# Fitting a helical minibinder to a DUF3830 family protein

The site on this DUF3830 family protein mixes aromatic and aliphatic side chains with serines, a threonine and a glutamate, spread over strands and loops. A binder has to cover the nonpolar surface while leaving the polar groups with partners or access to water.

The target sequence is: MKYIVLKAREIGELKARLLTDKAPETCAKFWEALPLQVSLSTWGDELYGTIPVDIGAENPREEFEIGDIAYWLQGSGFCILYGRTPASTSDKPRLISPGNPLAKIEGDVSVFKGLRGLKLTVEREEE

The starting binder, 64 residues long, is: HERRARLIAELEFRLRVSAPEHRPTQVPRARAILRELERRGGEGMSDEEFFELRHAAIEILEEA

The predicted pose of the binder on its target:
Amino acid sequence: MKYIVLKAREIGELKARLLTDKAPETCAKFWEALPLQVSLSTWGDELYGTIPVDIGAENPREEFEIGDIAYWLQGSGFCILYGRTPASTSDKPRLISPGNPLAKIEGDVSVFKGLRGLKLTVEREEE
Amino acid sequence: HERRARLIAELEFRLRVSAPEHRPTQVPRARAILRELERRGGEGMSDEEFFELRHAAIEILEEA
């Protein structure tokens, strides 16, 4: 199991498990690019930001589950999904356009509620 | 539907005058919203959905 650590003053540290079973190439390319510092903007209960990783479509979908992290194809985005977005048609998070599954946060995602943006460090959890 | 088309055209204009170098994250997101409104705006979208998405795009473009 490969894990990443999300670090920011506002949230502390959260772990997320890479979804290598759902998107092996996406996870491999993302892993090789770590560590990253990402500036995220808020869009409903989504934080999103462009990362310098170019990844093609892999098992793409628009609807996700609370706690998912997705790679947003159209914007090369790192997207943390923690509730409804303006694109949602249910209580589930929904990207504005398709994205690949990337990771699942293990921990309390309510820490993201109410943020007006976030500067985040993403690292490999080695060991 | 003609009201929706006018509102979409206004959003497209705001996007066209935006400076992408100053908003590298926001402009792609606003453009994706515009694409969705164009794709669904006439037939597959309630007024509530349409105006919520349009409002979200405008807020992105107004945050400089």
């Amino acid at each position: 199991m490969k894990y990443i650590v999300l670090k920011a003053r506002e949230i502390g540290e959260l772990k997320a498990r890479l979804l290598t079973d759902k998107a092996p190439e996406t996870c491999a390319k993302f892993w090789e690019a770590l560590p990253l510092q990402v500036s995220l903007s808020t869009w409903g209960d989504e934080l999103y930001g462009t990362i310098p990783v170019d990844i093609g479509a892999e098992n793409p979908r628009e609807e996700f589950e609370i706690g998912d992290i997705a790679y947003w194809l159209q914007g090369s985005g790192f997207c943390i999904l923690y509730g409804r977005t303006p694109a949602s048609t249910s209580d589930k998070p929904r990207l504005i356009s398709p994205g690949n599954p990337l990771a699942k946060i293990e921990g309390d995602v309510s820490v993201f509620k109410g943020l007006r943006g976030l500067k985040l460090t993403v690292e490999r959890e080695e060991e | 539907h003609e009201r929706r088309a006018r509102l979409i055209a206004e959003l497209e204009f705001r996007l066209r005058v935006s400076a992408p170098e100053h908003r590298p994250t926001q402009v792609p997101r606003a453009r994706a919203i515009l694409r969705e409104l164009e794709r669904r705006g006439g037939e597959g979208m309630s007024d509530e959905e349409f105006f919520e998405l349009r409002h979200a795009a405008i807020e992105i473009l107004e945050e400089a």

All structures and binding outcomes here come from a structure prediction model, and none is measured in an assay.

At the start, the binder's helix 2 lies across target W43, Y48, W72 and I96, with binder R29 forming a salt bridge to target E46. Helix 3 rests against target W43 and P86. Each mutant is made from the best design so far and compared with it.

## Helix 2 along the target's strands

With T25->S, predicted binding improves. Binder T25, in helix 2, packs against target Y48. Serine keeps that contact and adds hydrogen bonds to target T50, including its backbone, although binder I60 loses touch with target W43. Dropping the methyl group may let the hydroxyl settle closer to the strand. S25 is carried forward.

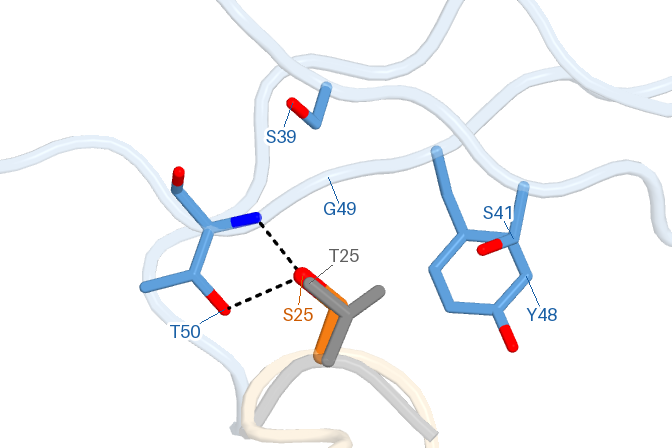
T25->S near target Y48, G49 and T50, with the old side chain gray, the new one orange and target residues blue. Here and below, any dashes link polar atoms that lie close in one sampled model; the text counts only contacts that most of the models share.

The R29->M + E38->A + A56->G mutant is a weaker predicted binder than the best design so far. In helix 2, methionine keeps arginine's packing against target W43, Y48, W72 and I96 but cannot form the salt bridge to E46. In helix 3, binder A56 rests on target W43 and P86, whereas glycine only grazes W43. Binder position 38 has no stable contact in either form. The missing charge pair is a plausible cause, though the mutations are not separated, and all are dropped.

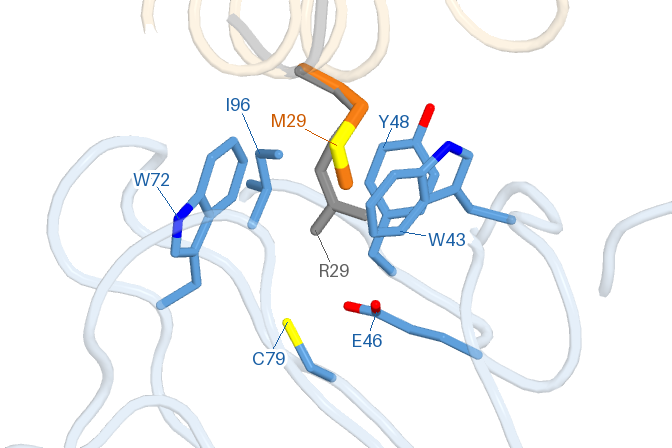
R29->M among target W43, E46, Y48, W72 and I96.

For I33->T, computed affinity falls. Binder I33, in helix 2, packs against target W43 and I96, while threonine hydrogen-bonds to W43 instead. The binder shifts: its S25 reaches target W72 and Q74 and its P28 reaches I96, but the hydrogen bonds from S25 to target T50 and from binder Q26 to target S41 disappear. The new bond apparently does not pay for this rearrangement, and I33 stays.

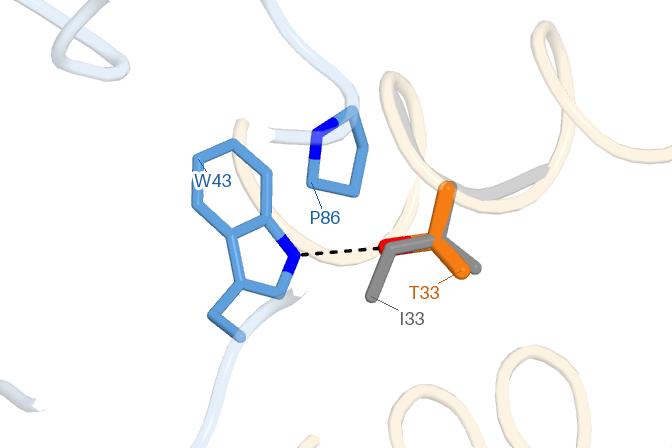
I33->T near target W43 and P86, with the old binder laid onto the new pose.

## Where helices 2 and 3 meet the target

With Q26->F + E36->A + L53->Q, predicted binding weakens sharply. The model cannot place this mutant with confidence, so only the old contacts can guide us. In helix 2, phenylalanine cannot make Q26's hydrogen bond to target S41, and alanine offers target I96 less surface than E36 does. In helix 3, a polar amide replaces the leucine lying on target W43 and P86. Any of these could contribute, and none is kept.

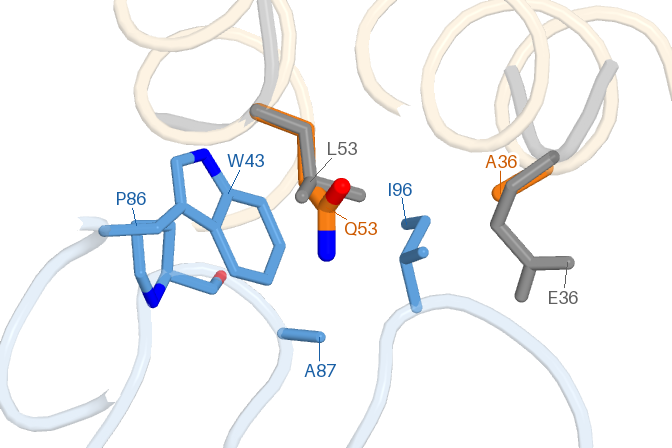
L53->Q and E36->A near target W43, P86, A87 and I96, with the mutant laid onto the earlier pose.

The R29->M + A56->G mutant is expected to be a far weaker binder than the best design so far. It has no reliable pose and is discarded. Again the binder gives up the charge that pairs with target E46 and the methyl group against W43 and P86. The contacts do not explain why this pair fares worse than it does alongside E38->A.

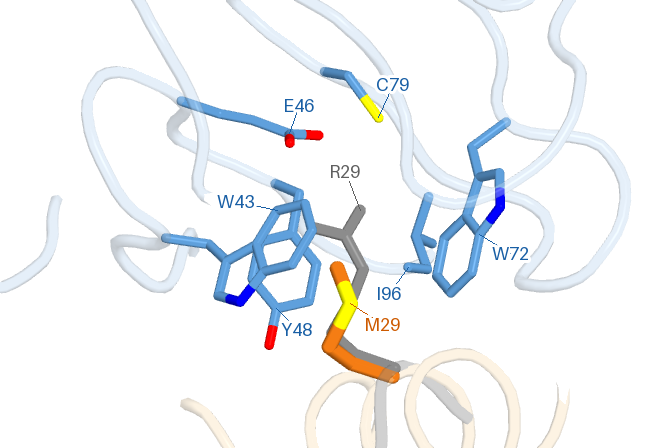
R29->M beside target W43, E46, Y48 and W72.

For E36->P + E52->A, modelled affinity falls steeply, and the binder's position becomes uncertain. Binder E36 had packed against target I96, and binder E52 against P86. Proline lacks the backbone NH that a helix needs for hydrogen bonding, so distortion of helix 2 is a reasonable suspicion, though untested alone. Neither mutation is kept.

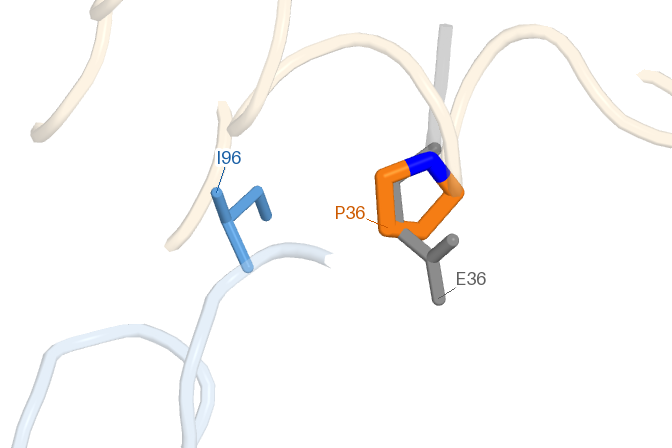
E36->P beside target I96, with the mutant laid onto the earlier pose.

## The binder's loop and the length of helix 2

With S18->R + P28->A, predicted binding improves. Binder position 18, in helix 1, makes no lasting target contact before or after. At position 28, alanine packs against target W72 as proline does, and may suit helix 2 better.

Other contacts rearrange. Binder R23 takes over from Q26 in hydrogen-bonding to target S41, and binder I60 regains W43. Binder S25 gains packing against target G49 and loses its bonds to T50, so those bonds appear dispensable. Both mutations are carried forward, and neither can claim the gain alone.

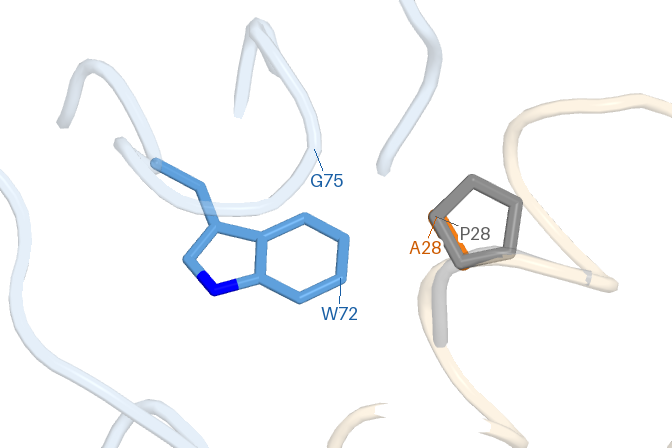
P28->A beside target W72 and G75.

The R23->H + E52->M mutant is predicted to bind about as well as the best design so far. In the loop, the shorter histidine loses arginine's hydrogen bond to target S41. In helix 3, methionine packs against target P86, which E52 by now only brushes, and binder L53 gains contact with A87. The changes may offset each other or may each matter little. The mutant is set aside.

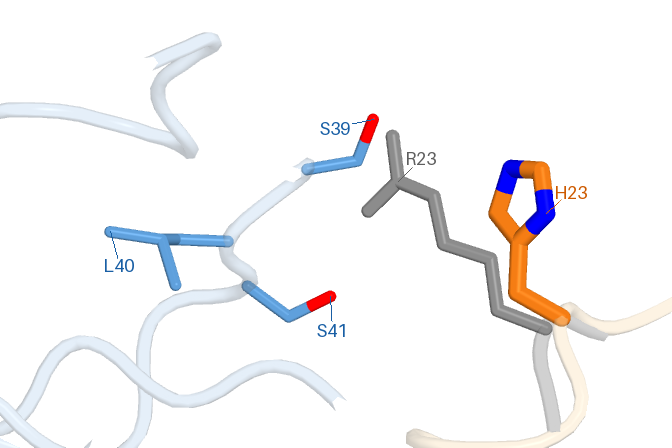
R23->H near target S39, L40 and S41.

For S25->R + I33->L + I60->F, computed affinity drops a long way, with no dependable pose. Binder S25 sits against target Y48 and G49, where arginine may not fit. Binder I33 and I60 both touch target W43, and their replacements stay hydrophobic but change shape. Crowding is a possible explanation, with no single mutation identifiable as the cause. All are dropped.

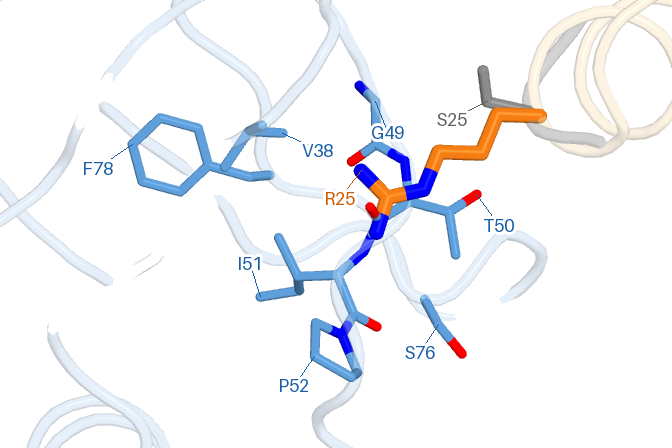
S25->R near target G49, T50 and I51, with the mutant laid onto the earlier pose.

With R29->L + R35->E, predicted binding weakens greatly, and the model finds no convincing placement. Binder R35, in helix 2, has only marginal contact with target Q74, whereas R29 lies among the aromatic rings and pairs with E46. Like methionine, leucine supplies hydrocarbon without charge. The repeated losses suggest that this position needs both, although R29 is never changed alone. Both arginines stay for now.

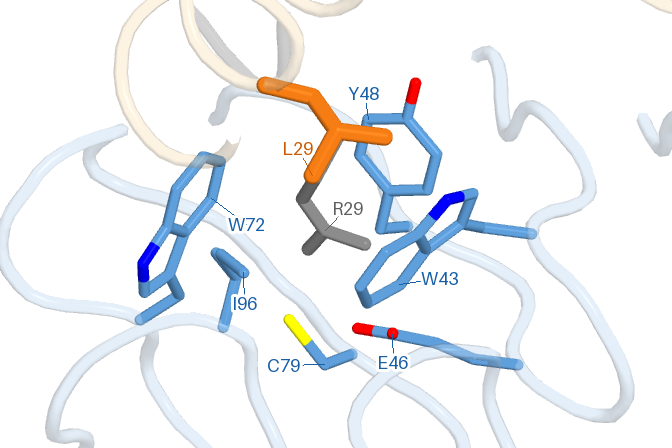
R29->L among target W43, E46, Y48, W72 and I96.

The P24->Y + I33->S mutant is a roughly equivalent binder in the prediction. Early in helix 2, tyrosine packs against target T50, which proline hardly reaches. Serine gives up most of I33's contact with target W43 and I96, while binder E52 gains packing on P86 and binder L53 on I96. These gains may compensate, so isoleucine at 33 is not an absolute requirement. Neither mutation is adopted.

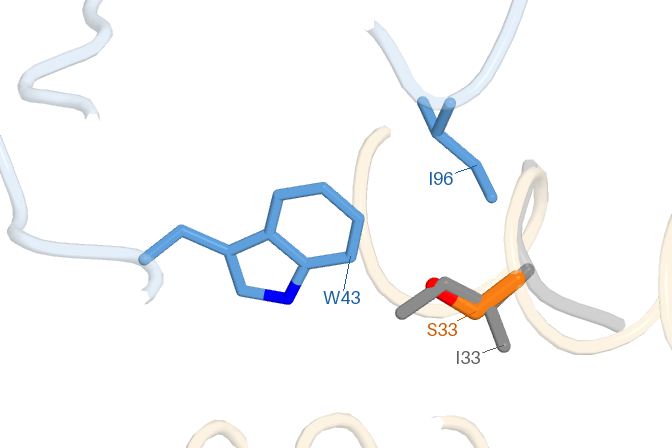
I33->S beside target W43 and I96.

For R23->K + E36->V, predicted affinity rises. In the binder's loop, lysine hydrogen-bonds to target S39 as well as S41, where arginine reaches only S41. Valine keeps position 36 against target I96 and removes a charge from beside that nonpolar side chain. Binder L53 loses its contact with target W43. Either mutation could account for the gain, and both are carried forward.

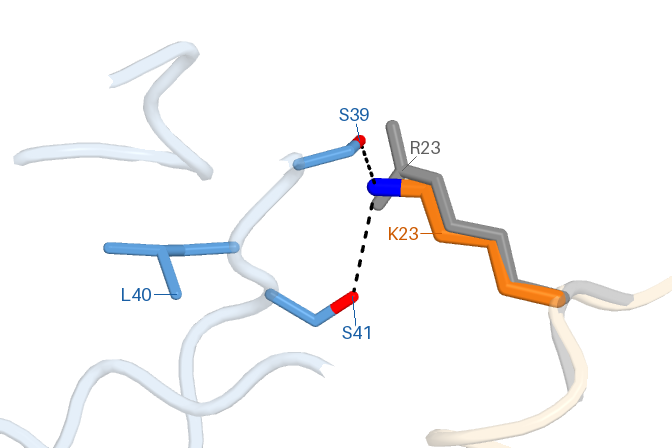
R23->K beside target S39, L40 and S41.

With K23->R + P24->E, modelled binding holds steady. Arginine keeps the hydrogen bond to target S41 but merely packs against S39. Glutamate at binder position 24, like proline, only skims target T50. This hints that the previous gain owes more to V36 than to lysine, though the accompanying mutation prevents a clean test. K23 and P24 remain.

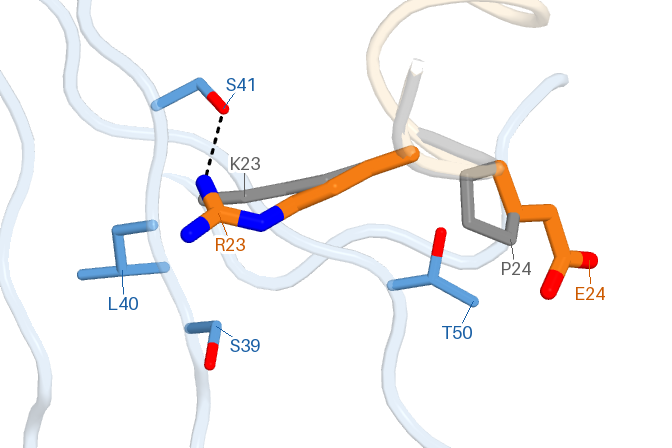
K23->R and P24->E near target S39, S41 and T50.

## Helix 3 and the rim of the site

The R35->E + E52->A + A56->G mutant is a stronger predicted binder than the best design so far. Binder E35 hydrogen-bonds to target Q74, which arginine only grazes. Binder position 52 stays marginal to target P86. G56 trades alanine's packing on target W43 and P86 for a backbone hydrogen bond to W43, and binder L53 gains packing against W43 and A87. Removing the methyl group may let helix 3 approach the tryptophan more closely.

All three are carried forward. Each has already appeared in a mutant predicted to bind less well, which shows why a combination's result cannot be assigned to every member.

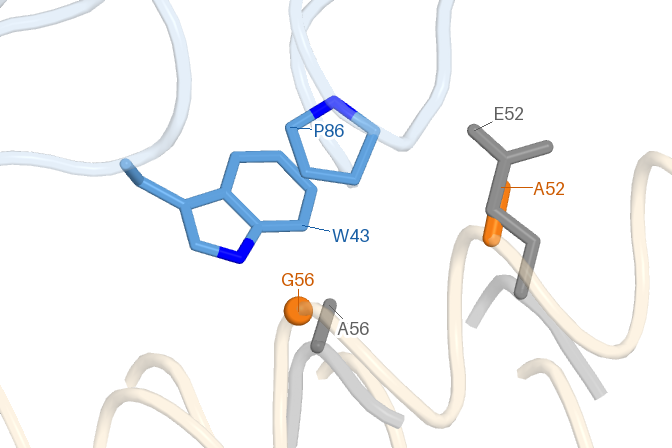
A56->G and E52->A near target W43 and P86.

For E49->R, computed affinity stays level. Binder E49, in helix 3, has no persistent target contact. Arginine reaches the backbone of target A87 with a hydrogen bond, but also comes near the like charge of target R94. Attraction and repulsion may cancel, and E49 stays.

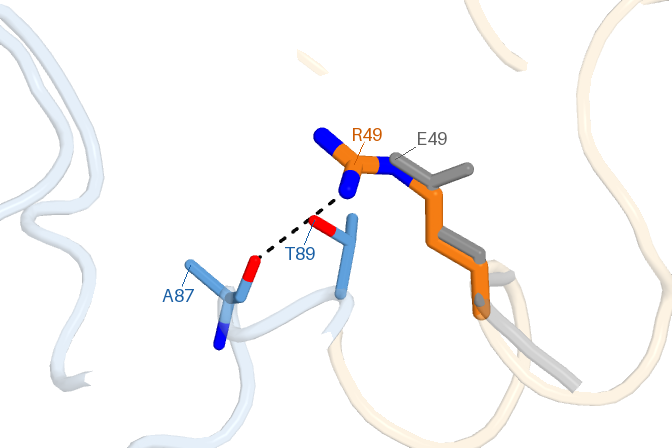
E49->R near target A87 and T89.

With P24->E alone, predicted binding is essentially unchanged. Binder P24 now has no regular contact with the target, and glutamate scarcely reaches target T50. A side chain so far out on the rim probably contributes little, and proline is retained.

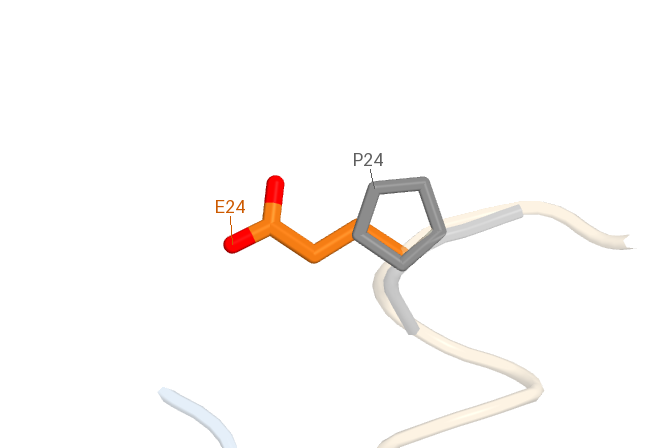
P24->E, with no target residue close enough to be drawn.

## What this target wants

The best design overall carries S18->R + R23->K + T25->S + P28->A + R35->E + E36->V + E52->A + A56->G. It is predicted to bind far better than the starting design, with a confidently modelled interface.

Its sequence is: HERRARLIAELEFRLRVRAPEHKPSQVARARAILEVLERRGGEGMSDEEFFALRHGAIEILEEA

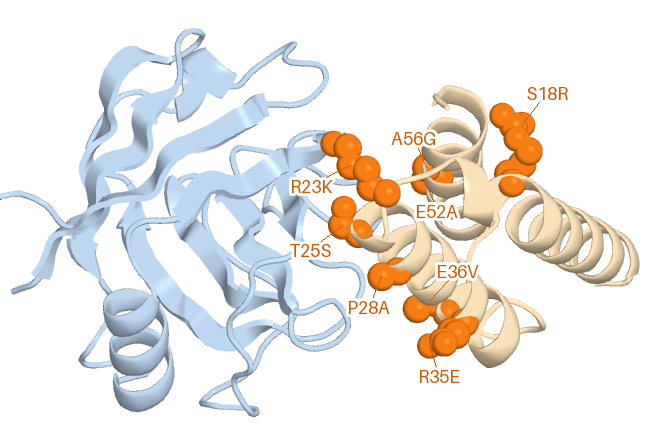
The final complex, with the target pale blue, the binder pale orange and side chains that differ from the start as orange spheres.

The predictions favor arginine at binder position 29, packing against target W43, Y48, W72 and I96 while pairing with E46. Around it they favor small side chains: binder S25 against target Y48 and G49, and binder A28 and A32 against W72. Aliphatic binder residues cover the rest, with I33 and V36 on target I96 and I33, L53 and I60 on W43. Binder G56 offers its backbone to that same tryptophan.

At the rim, the favored design has binder K23 hydrogen-bonding to target S39 and binder E35 to Q74. Binder position 24 tolerates quite different side chains.

The predictions argue against threonine at binder position 33. Less directly, because the evidence comes from combinations, they argue against a neutral residue at 29, proline at 36, a polar residue at 53 and added bulk at 25 or 60. An extra hydrogen bond is not enough to expect tighter binding, particularly if it comes with a shifted pose or brings like charges together.